The target is UPF0102 protein ED559_09600 from Phycisphaerales.

Target sequence: MLRFLAKDSSVGARGERTAARWLKKQGYRVMGRNVRVGVGEADIVCLAPDKKTIVIVEVKARIALKQDGPRPERNVGCRKQQKLRSVARSVARKLDLEDRPLRIDVVGIEFIENQRKPVVRHHPSAVSG

Starting binder: MTERERNLRDAIRFFRNFVFNAEAWLKAVADGDADAEEVERSREFALRALRRFREALERFLAS

A model of the two together, with the target as the first chain:
Amino acid sequence: MLRFLAKDSSVGARGERTAARWLKKQGYRVMGRNVRVGVGEADIVCLAPDKKTIVIVEVKARIALKQDGPRPERNVGCRKQQKLRSVARSVARKLDLEDRPLRIDVVGIEFIENQRKPVVRHHPSAVSG
Amino acid sequence: MTERERNLRDAIRFFRNFVFNAEAWLKAVADGDADAEEVERSREFALRALRRFREALERFLAS
Repeated sequence: MLRFLAKDSSVGARGERTAARWLKKQGYRVMGRNVRVGVGEADIVCLAPDKKTIVIVEVKARIALKQDGPRPERNVGCRKQQKLRSVARSVARKLDLEDRPLRIDVVGIEFIENQRKPVVRHHPSAVSG
Repeated sequence: MTERERNLRDAIRFFRNFVFNAEAWLKAVADGDADAEEVERSREFALRALRRFREALERFLAS
């Protein structure tokens, strides 16, 4: 019953919505969210403002009391990086855009208690390769 | 692999791409956070995949 009346309010879901809105404001064009392909999943798929580069965005979000704590977007582990590279290639194939540049970014979102605006940190090309 | 076999494989690939992109389009239509541009872009990818499928299928049938 309650499930039909409410959006997912988990920190991860809020973070992804926030990241998508923020990226749109920066000129990115969101093409999909929570995109699943055979080898894994991407939180956000978008085109960069150049309208050429396909960007896979990994979103890391948390709730914090103050901004001076550990950043949620700290280094993505090697196994996750490899998976994200495979996902990026698969998404490009599914979109028939295999000749486009690919980029994998990380966006960190901090929801600070008693602040209306979250802190957003965008790390372009955070995963190489 | 023959050209005929290659054409059929391409057709199958583009049909799978159409299904993938059509599902993304449906999701965008249903998503309360997706704006009109997101919906239109998802639609464009789905329709392009469908055209690519038709073209590849025609090549297969002619080969």

Nothing here was tested at the bench: the structures and all changes in binding are computed predictions.

Trial 1, K27→H, brings a large predicted loss. In the starting design, our first template, K27 reaches from the binder's first helix to hydrogen-bond with the backbone of target R33 and N34. With histidine, the binder has no reliable placement on the target. The shorter, stiffer side chain probably cannot make the same reach.

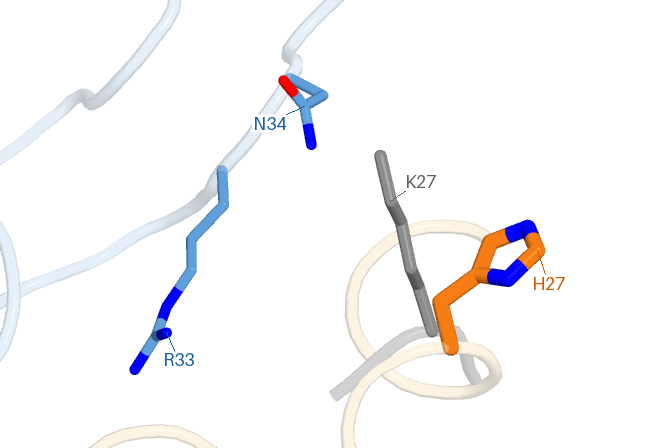
K27→H overlaid on the template's pose by target R33 and N34, with the old side chain gray, the new one orange and target residues blue. In every panel, a dashed line is a polar contact in that particular model; only those that persist from model to model count as bonds in the text.

Trial 2 makes F45→Y, and the predicted loss is large. F45, on the binder's second helix, rests against a greasy patch formed by target M31, L95 and L97. Tyrosine adds only a hydroxyl, yet the modelled complex becomes uncertain. That polar group may find neither room nor a partner in the patch.

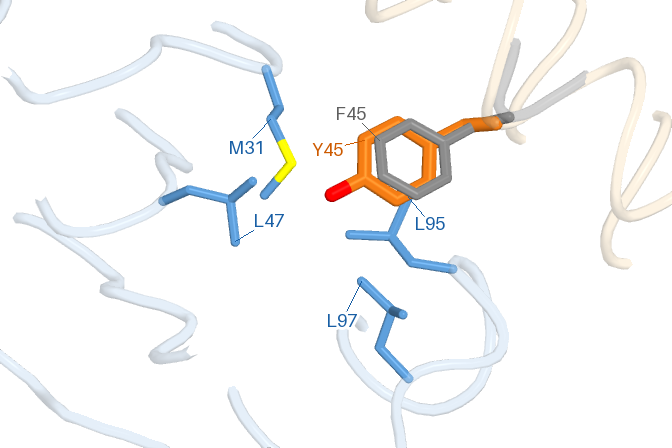
F45→Y overlaid on the template's pose, with target M31, L47, L95 and L97.

In trial 3, R13→Y also gives a large predicted loss. R13 lies on the first helix and has no lasting contact with the target, but the tyrosine variant cannot be placed with confidence. The contacts do not explain why.

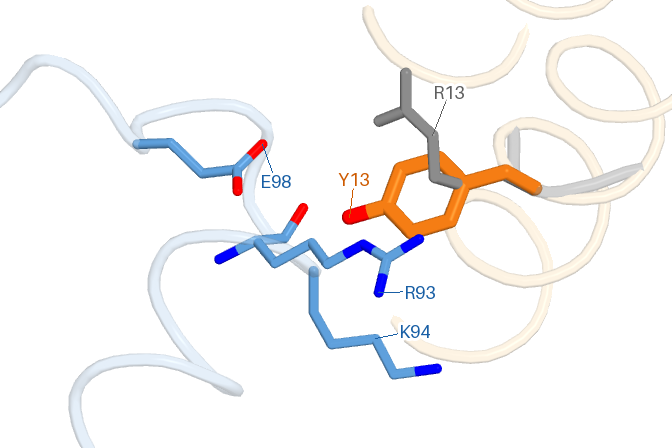
R13→Y overlaid on the template's pose near target R93, K94 and E98.

Trial 4, D33→Q + E38→M, comes out as a predicted loss. D33, in the loop between the binder's helices, lies against target R17, which glutamine only grazes. E38, on the second helix, forms salt bridges with target K24 and R33; methionine gives these up and settles against target M31 and G32. Binder K27 also loses its bond to the target's R33 backbone. Removing two acids from a basic surface is the likely cost, though their shares cannot be separated.

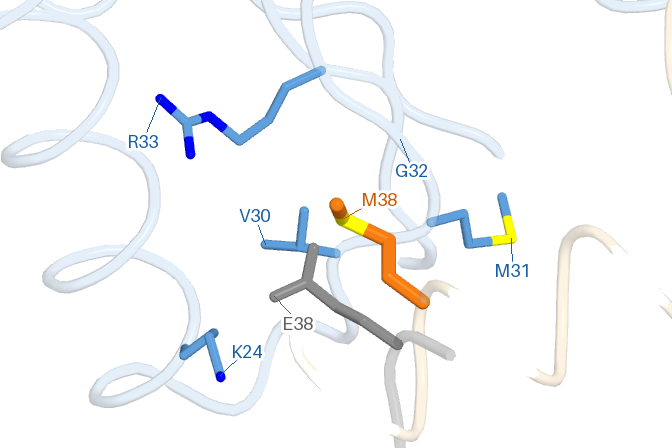
E38→M among target K24, V30, M31, G32 and R33.

With F20→E + K27→Y, trial 5 takes a large predicted loss and yields no dependable complex. On the first helix, F20 covers target V35, V37 and K94, and glutamate would put a charge against the two valines. Tyrosine, meanwhile, removes the amine with which K27 bonds to the target's backbone. Either substitution could be responsible.

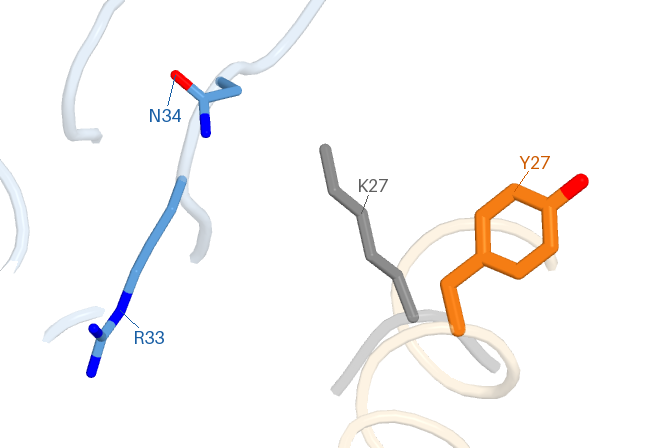
K27→Y overlaid on the template's pose beside target R33 and N34.

A large predicted loss follows F45→D in trial 6, again without a clear binding position. Aspartate removes the ring that covers target M31, L95 and L97 and offers them a charge instead. Taken with the tyrosine result, this suggests the patch prefers a wholly nonpolar partner.

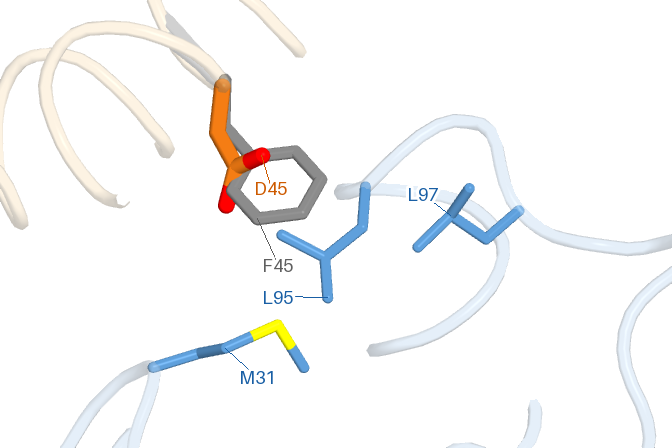
F45→D overlaid on the template's pose, facing target M31, L95 and L97.

Trial 7, R41→T, produces a predicted gain. R41, on the second helix, touches target R29 and M31, which puts two positive charges close together. Threonine keeps both contacts and hydrogen-bonds to R29. Binder E44 gains a salt bridge with R29 too, and R52 rests against target D96, although E38 loses some contact with target K24. Relief of charge repulsion is a plausible explanation. The template now carries T41.

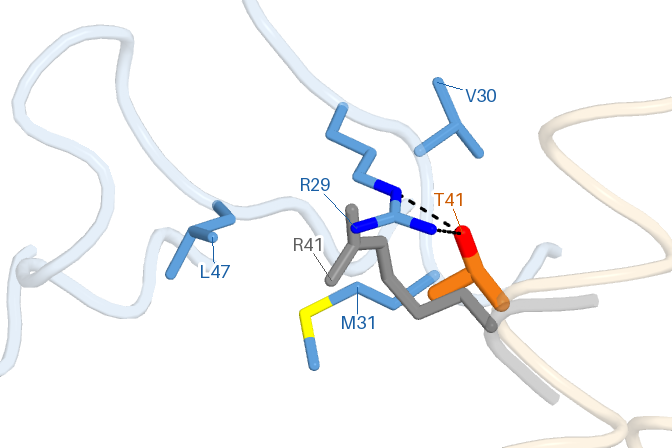
R41→T with target R29, V30, M31 and L47.

For N17→R in trial 8, the result is a predicted loss. N17, on the first helix, hydrogen-bonds to the backbone of target R93 and leans on K94. Arginine keeps both interactions and adds a salt bridge with target D96, while binder D33 gains one with target R21. These contacts would suggest an improvement, so they leave the loss unexplained.

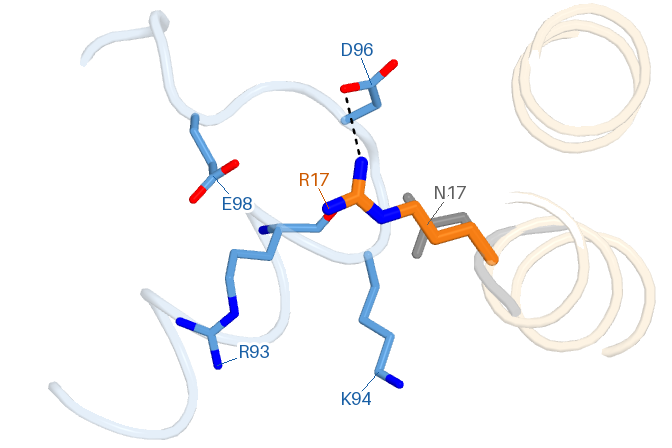
N17→R beside target R93, K94, D96 and E98.

Trial 9 pairs N21→S + E37→R, for a large predicted loss. N21, on the first helix, hydrogen-bonds to the backbone of target K94, and serine may be too short to do so. E37, on the second, forms a salt bridge with target R29, which arginine would be expected to repel. The variant has no trustworthy pose, and the effects cannot be told apart.

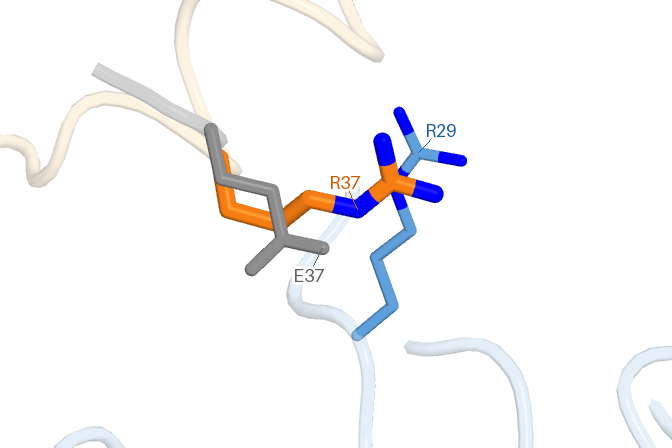
E37→R overlaid on the template's pose next to target R29.

Trial 10 tries N17→L and meets a large predicted loss, with the binder's placement left uncertain. Leucine is close to asparagine in size, but its side chain cannot hydrogen-bond to the backbone of target R93. That points to the polar amide as an important feature here.

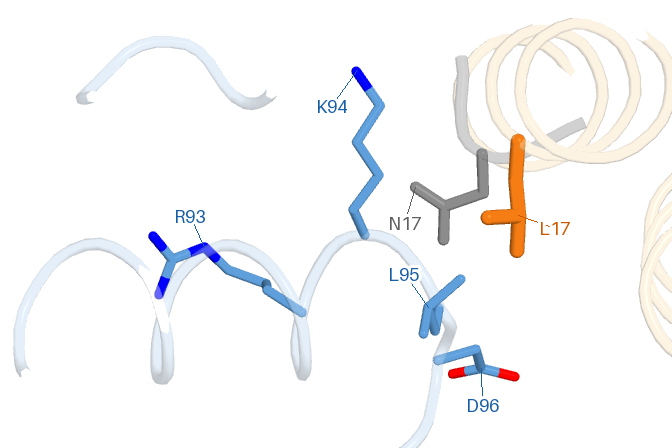
N17→L with target R93, K94, L95 and D96.

N17→Y, in trial 11, likewise ends in a large predicted loss and no settled complex. Tyrosine can donate a hydrogen bond, but from the far end of a rigid ring, probably poorly placed for the target's R93 backbone. Since arginine kept that bond and still fell short, the site seems to favor a side chain that is both polar and compact.

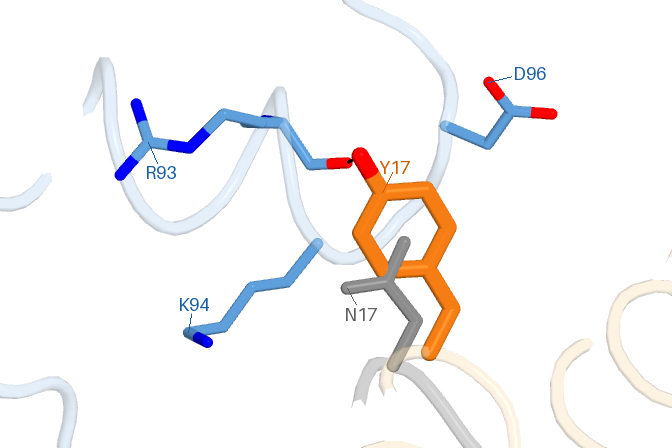
N17→Y near target R93, K94 and D96.

In trial 12, E44→G + R52→Y carries a large predicted loss. Both sit on the second helix, where E44 forms a salt bridge with target R29 and R52 forms one with target D96. The substitutions remove both charges, and glycine may also loosen the helix. No reliable pose remains to show which matters more.

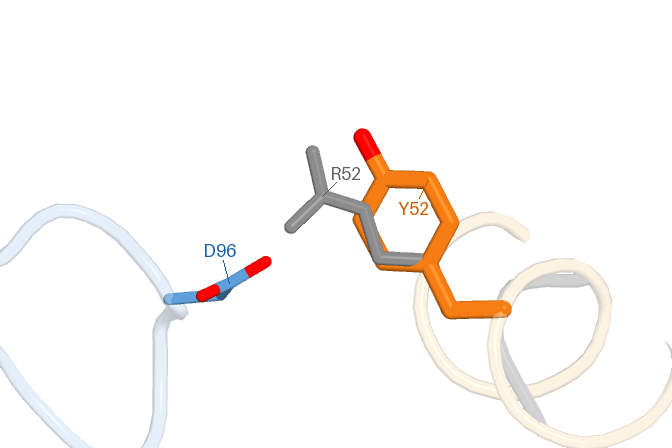
R52→Y overlaid on the template's pose by target D96.

Trial 13 makes E23→N, a predicted gain. Neither residue at this first-helix position holds a steady contact with the target. Elsewhere, binder E37 loses some contact with target R29, and binder R48 loses a salt bridge with target D96. Nothing in these changes accounts for the improvement. N23 joins T41 in the template.

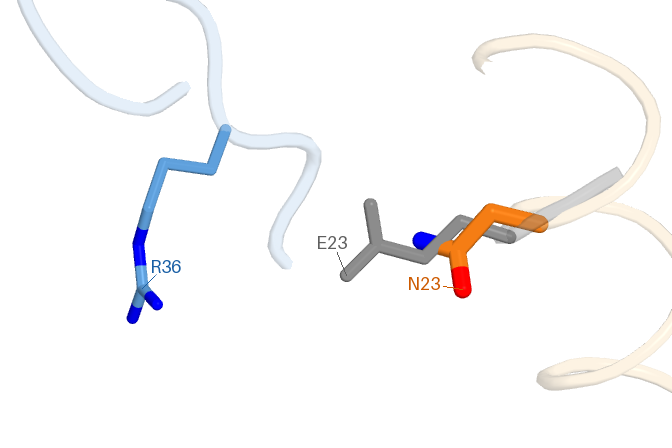
E23→N in the neighborhood of target R36.

K27→R leaves predicted binding essentially unchanged in trial 14. In this template, K27 hydrogen-bonds to the backbone of target N34, whereas arginine only brushes that residue. Given the earlier histidine result, a long, positive side chain may matter more than this particular bond. The template keeps lysine.

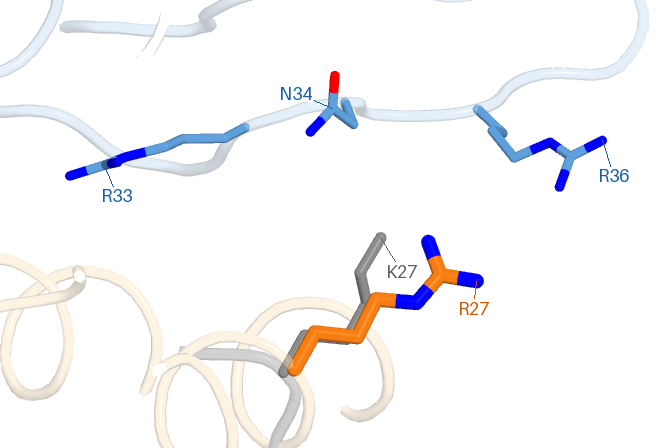
K27→R with target R33, N34 and R36.

Trial 15, F20→G, registers a predicted loss. Without the ring, contact with target V35 and V37 disappears, leaving only a faint touch on K94 and L95. Other binder residues slip as well: N17 stops leaning on target K94, N21 loses its bond to the K94 backbone, and the backbone of D33 loses its bond to target R33. The phenylalanine appears to help seat the wider interface.

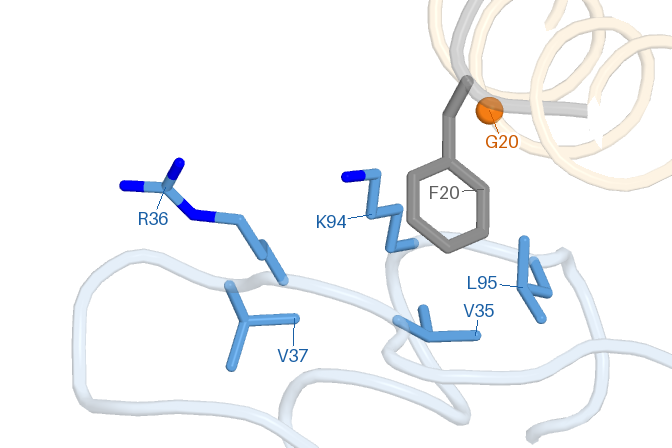
F20→G facing target V35, R36, V37, K94 and L95.

Trial 16 changes T41→N, at a predicted loss. Asparagine preserves the hydrogen bond and contact with target R29 and adds a bond to the backbone of V30, but it no longer touches M31. Threonine may suit this spot because it has a hydroxyl for the arginine and a methyl for the methionine.

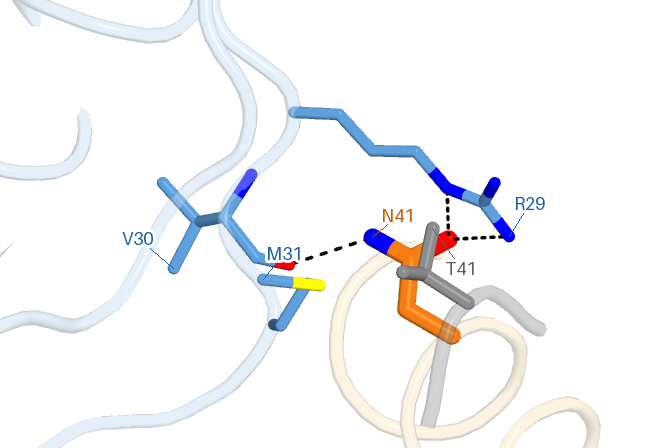
T41→N beside target R29, V30 and M31.

From N21→M, trial 17 gets a large predicted loss. Methionine trades the hydrogen bond to the target's K94 backbone for nonpolar contact with L95. Binder F20 also reaches L95, and around target D96, binder R13 gains a salt bridge while R52 loses some contact. The new interactions do not seem to make up for leaving that backbone without its partner.

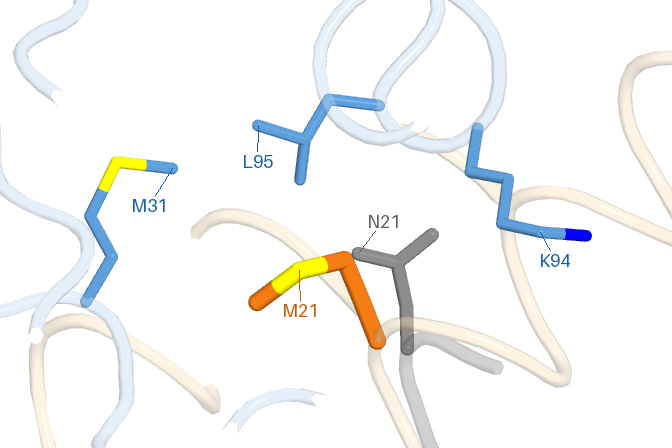
N21→M with target M31, K94 and L95.

Trial 18 combines F14→I + E37→D and shows a predicted loss. F14, on the first helix, only skims target D96, and isoleucine makes no steady contact. Aspartate at 37 keeps the negative charge but loses the salt bridge with target R29, presumably because it is one carbon shorter. Binder R13 and N17 gain contacts with D96, yet the design still falls behind. The lost bridge is a reasonable suspect, though neither substitution was tried alone.

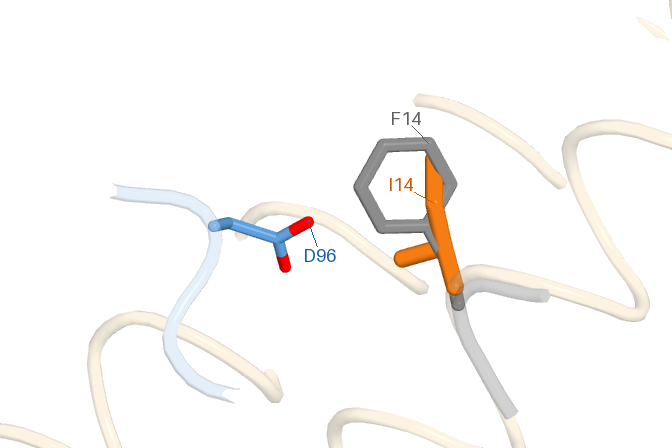
F14→I near target D96.

In trial 19, N21→Q + A24→M delivers a predicted gain. Glutamine retains the amide that methionine lacked at 21, and with its extra length bonds to the backbones of both target K94 and L95 while lying against L95. One turn along the first helix, binder A24 had no steady contact; methionine there reaches target M31, V35 and L95. Binder N17 adds a hydrogen bond to target D96 and F20 touches L95, although R52 loses its salt bridge with D96. Extra backbone bonding and fuller nonpolar coverage could both contribute, and the pair is carried forward together.

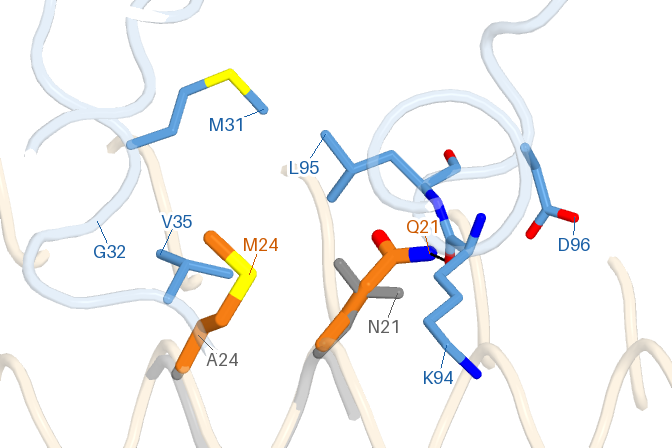
N21→Q + A24→M among target M31, G32, V35, K94, L95 and D96.

The best design overall carries N21→Q + E23→N + A24→M + R41→T. It has a confidently modelled interface and a large predicted gain over the start.

Final binder: MTERERNLRDAIRFFRNFVFQANMWLKAVADGDADAEEVETSREFALRALRRFREALERFLAS

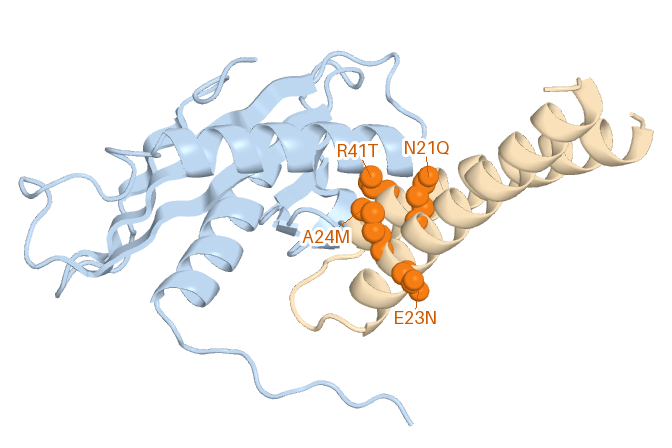
The final complex, with the target pale blue, the binder pale orange and the side chains that differ from the start as orange spheres.

For this target, the predictions favor a nonpolar center: binder F20, M24 and F45 together cover target M31, V35, V37, L47, L95 and L97. Avoid stripping away the ring at 20 or adding a hydroxyl or charge at 45. Beside this center, the target's backbone from R93 to L95 calls for hydrogen-bonding amides, with compact asparagine at binder position 17 and glutamine at 21, the latter tested only alongside M24. Purely nonpolar replacements fare badly at both positions, and larger residues at 17 do not help. Position 27, by the backbone of target R33 and N34, accepts a long, positive lysine or arginine.

The predictions also favor acids facing the target's basic residues: binder D33, D35 and E38 toward target K7, R17, K24 and R33, and binder E37 and E44 toward target R29, though the evidence for these comes from paired substitutions or contacts alone. At binder position 41, between target R29 and M31, threonine does better than positive arginine or more polar asparagine. Binder R48 and R52 meet the target around D96, but extra salt bridges to that residue are no guarantee of a predicted gain. Finally, the preferences for R13 over tyrosine and N23 over glutamate show that positions with no steady contact can still change the prediction.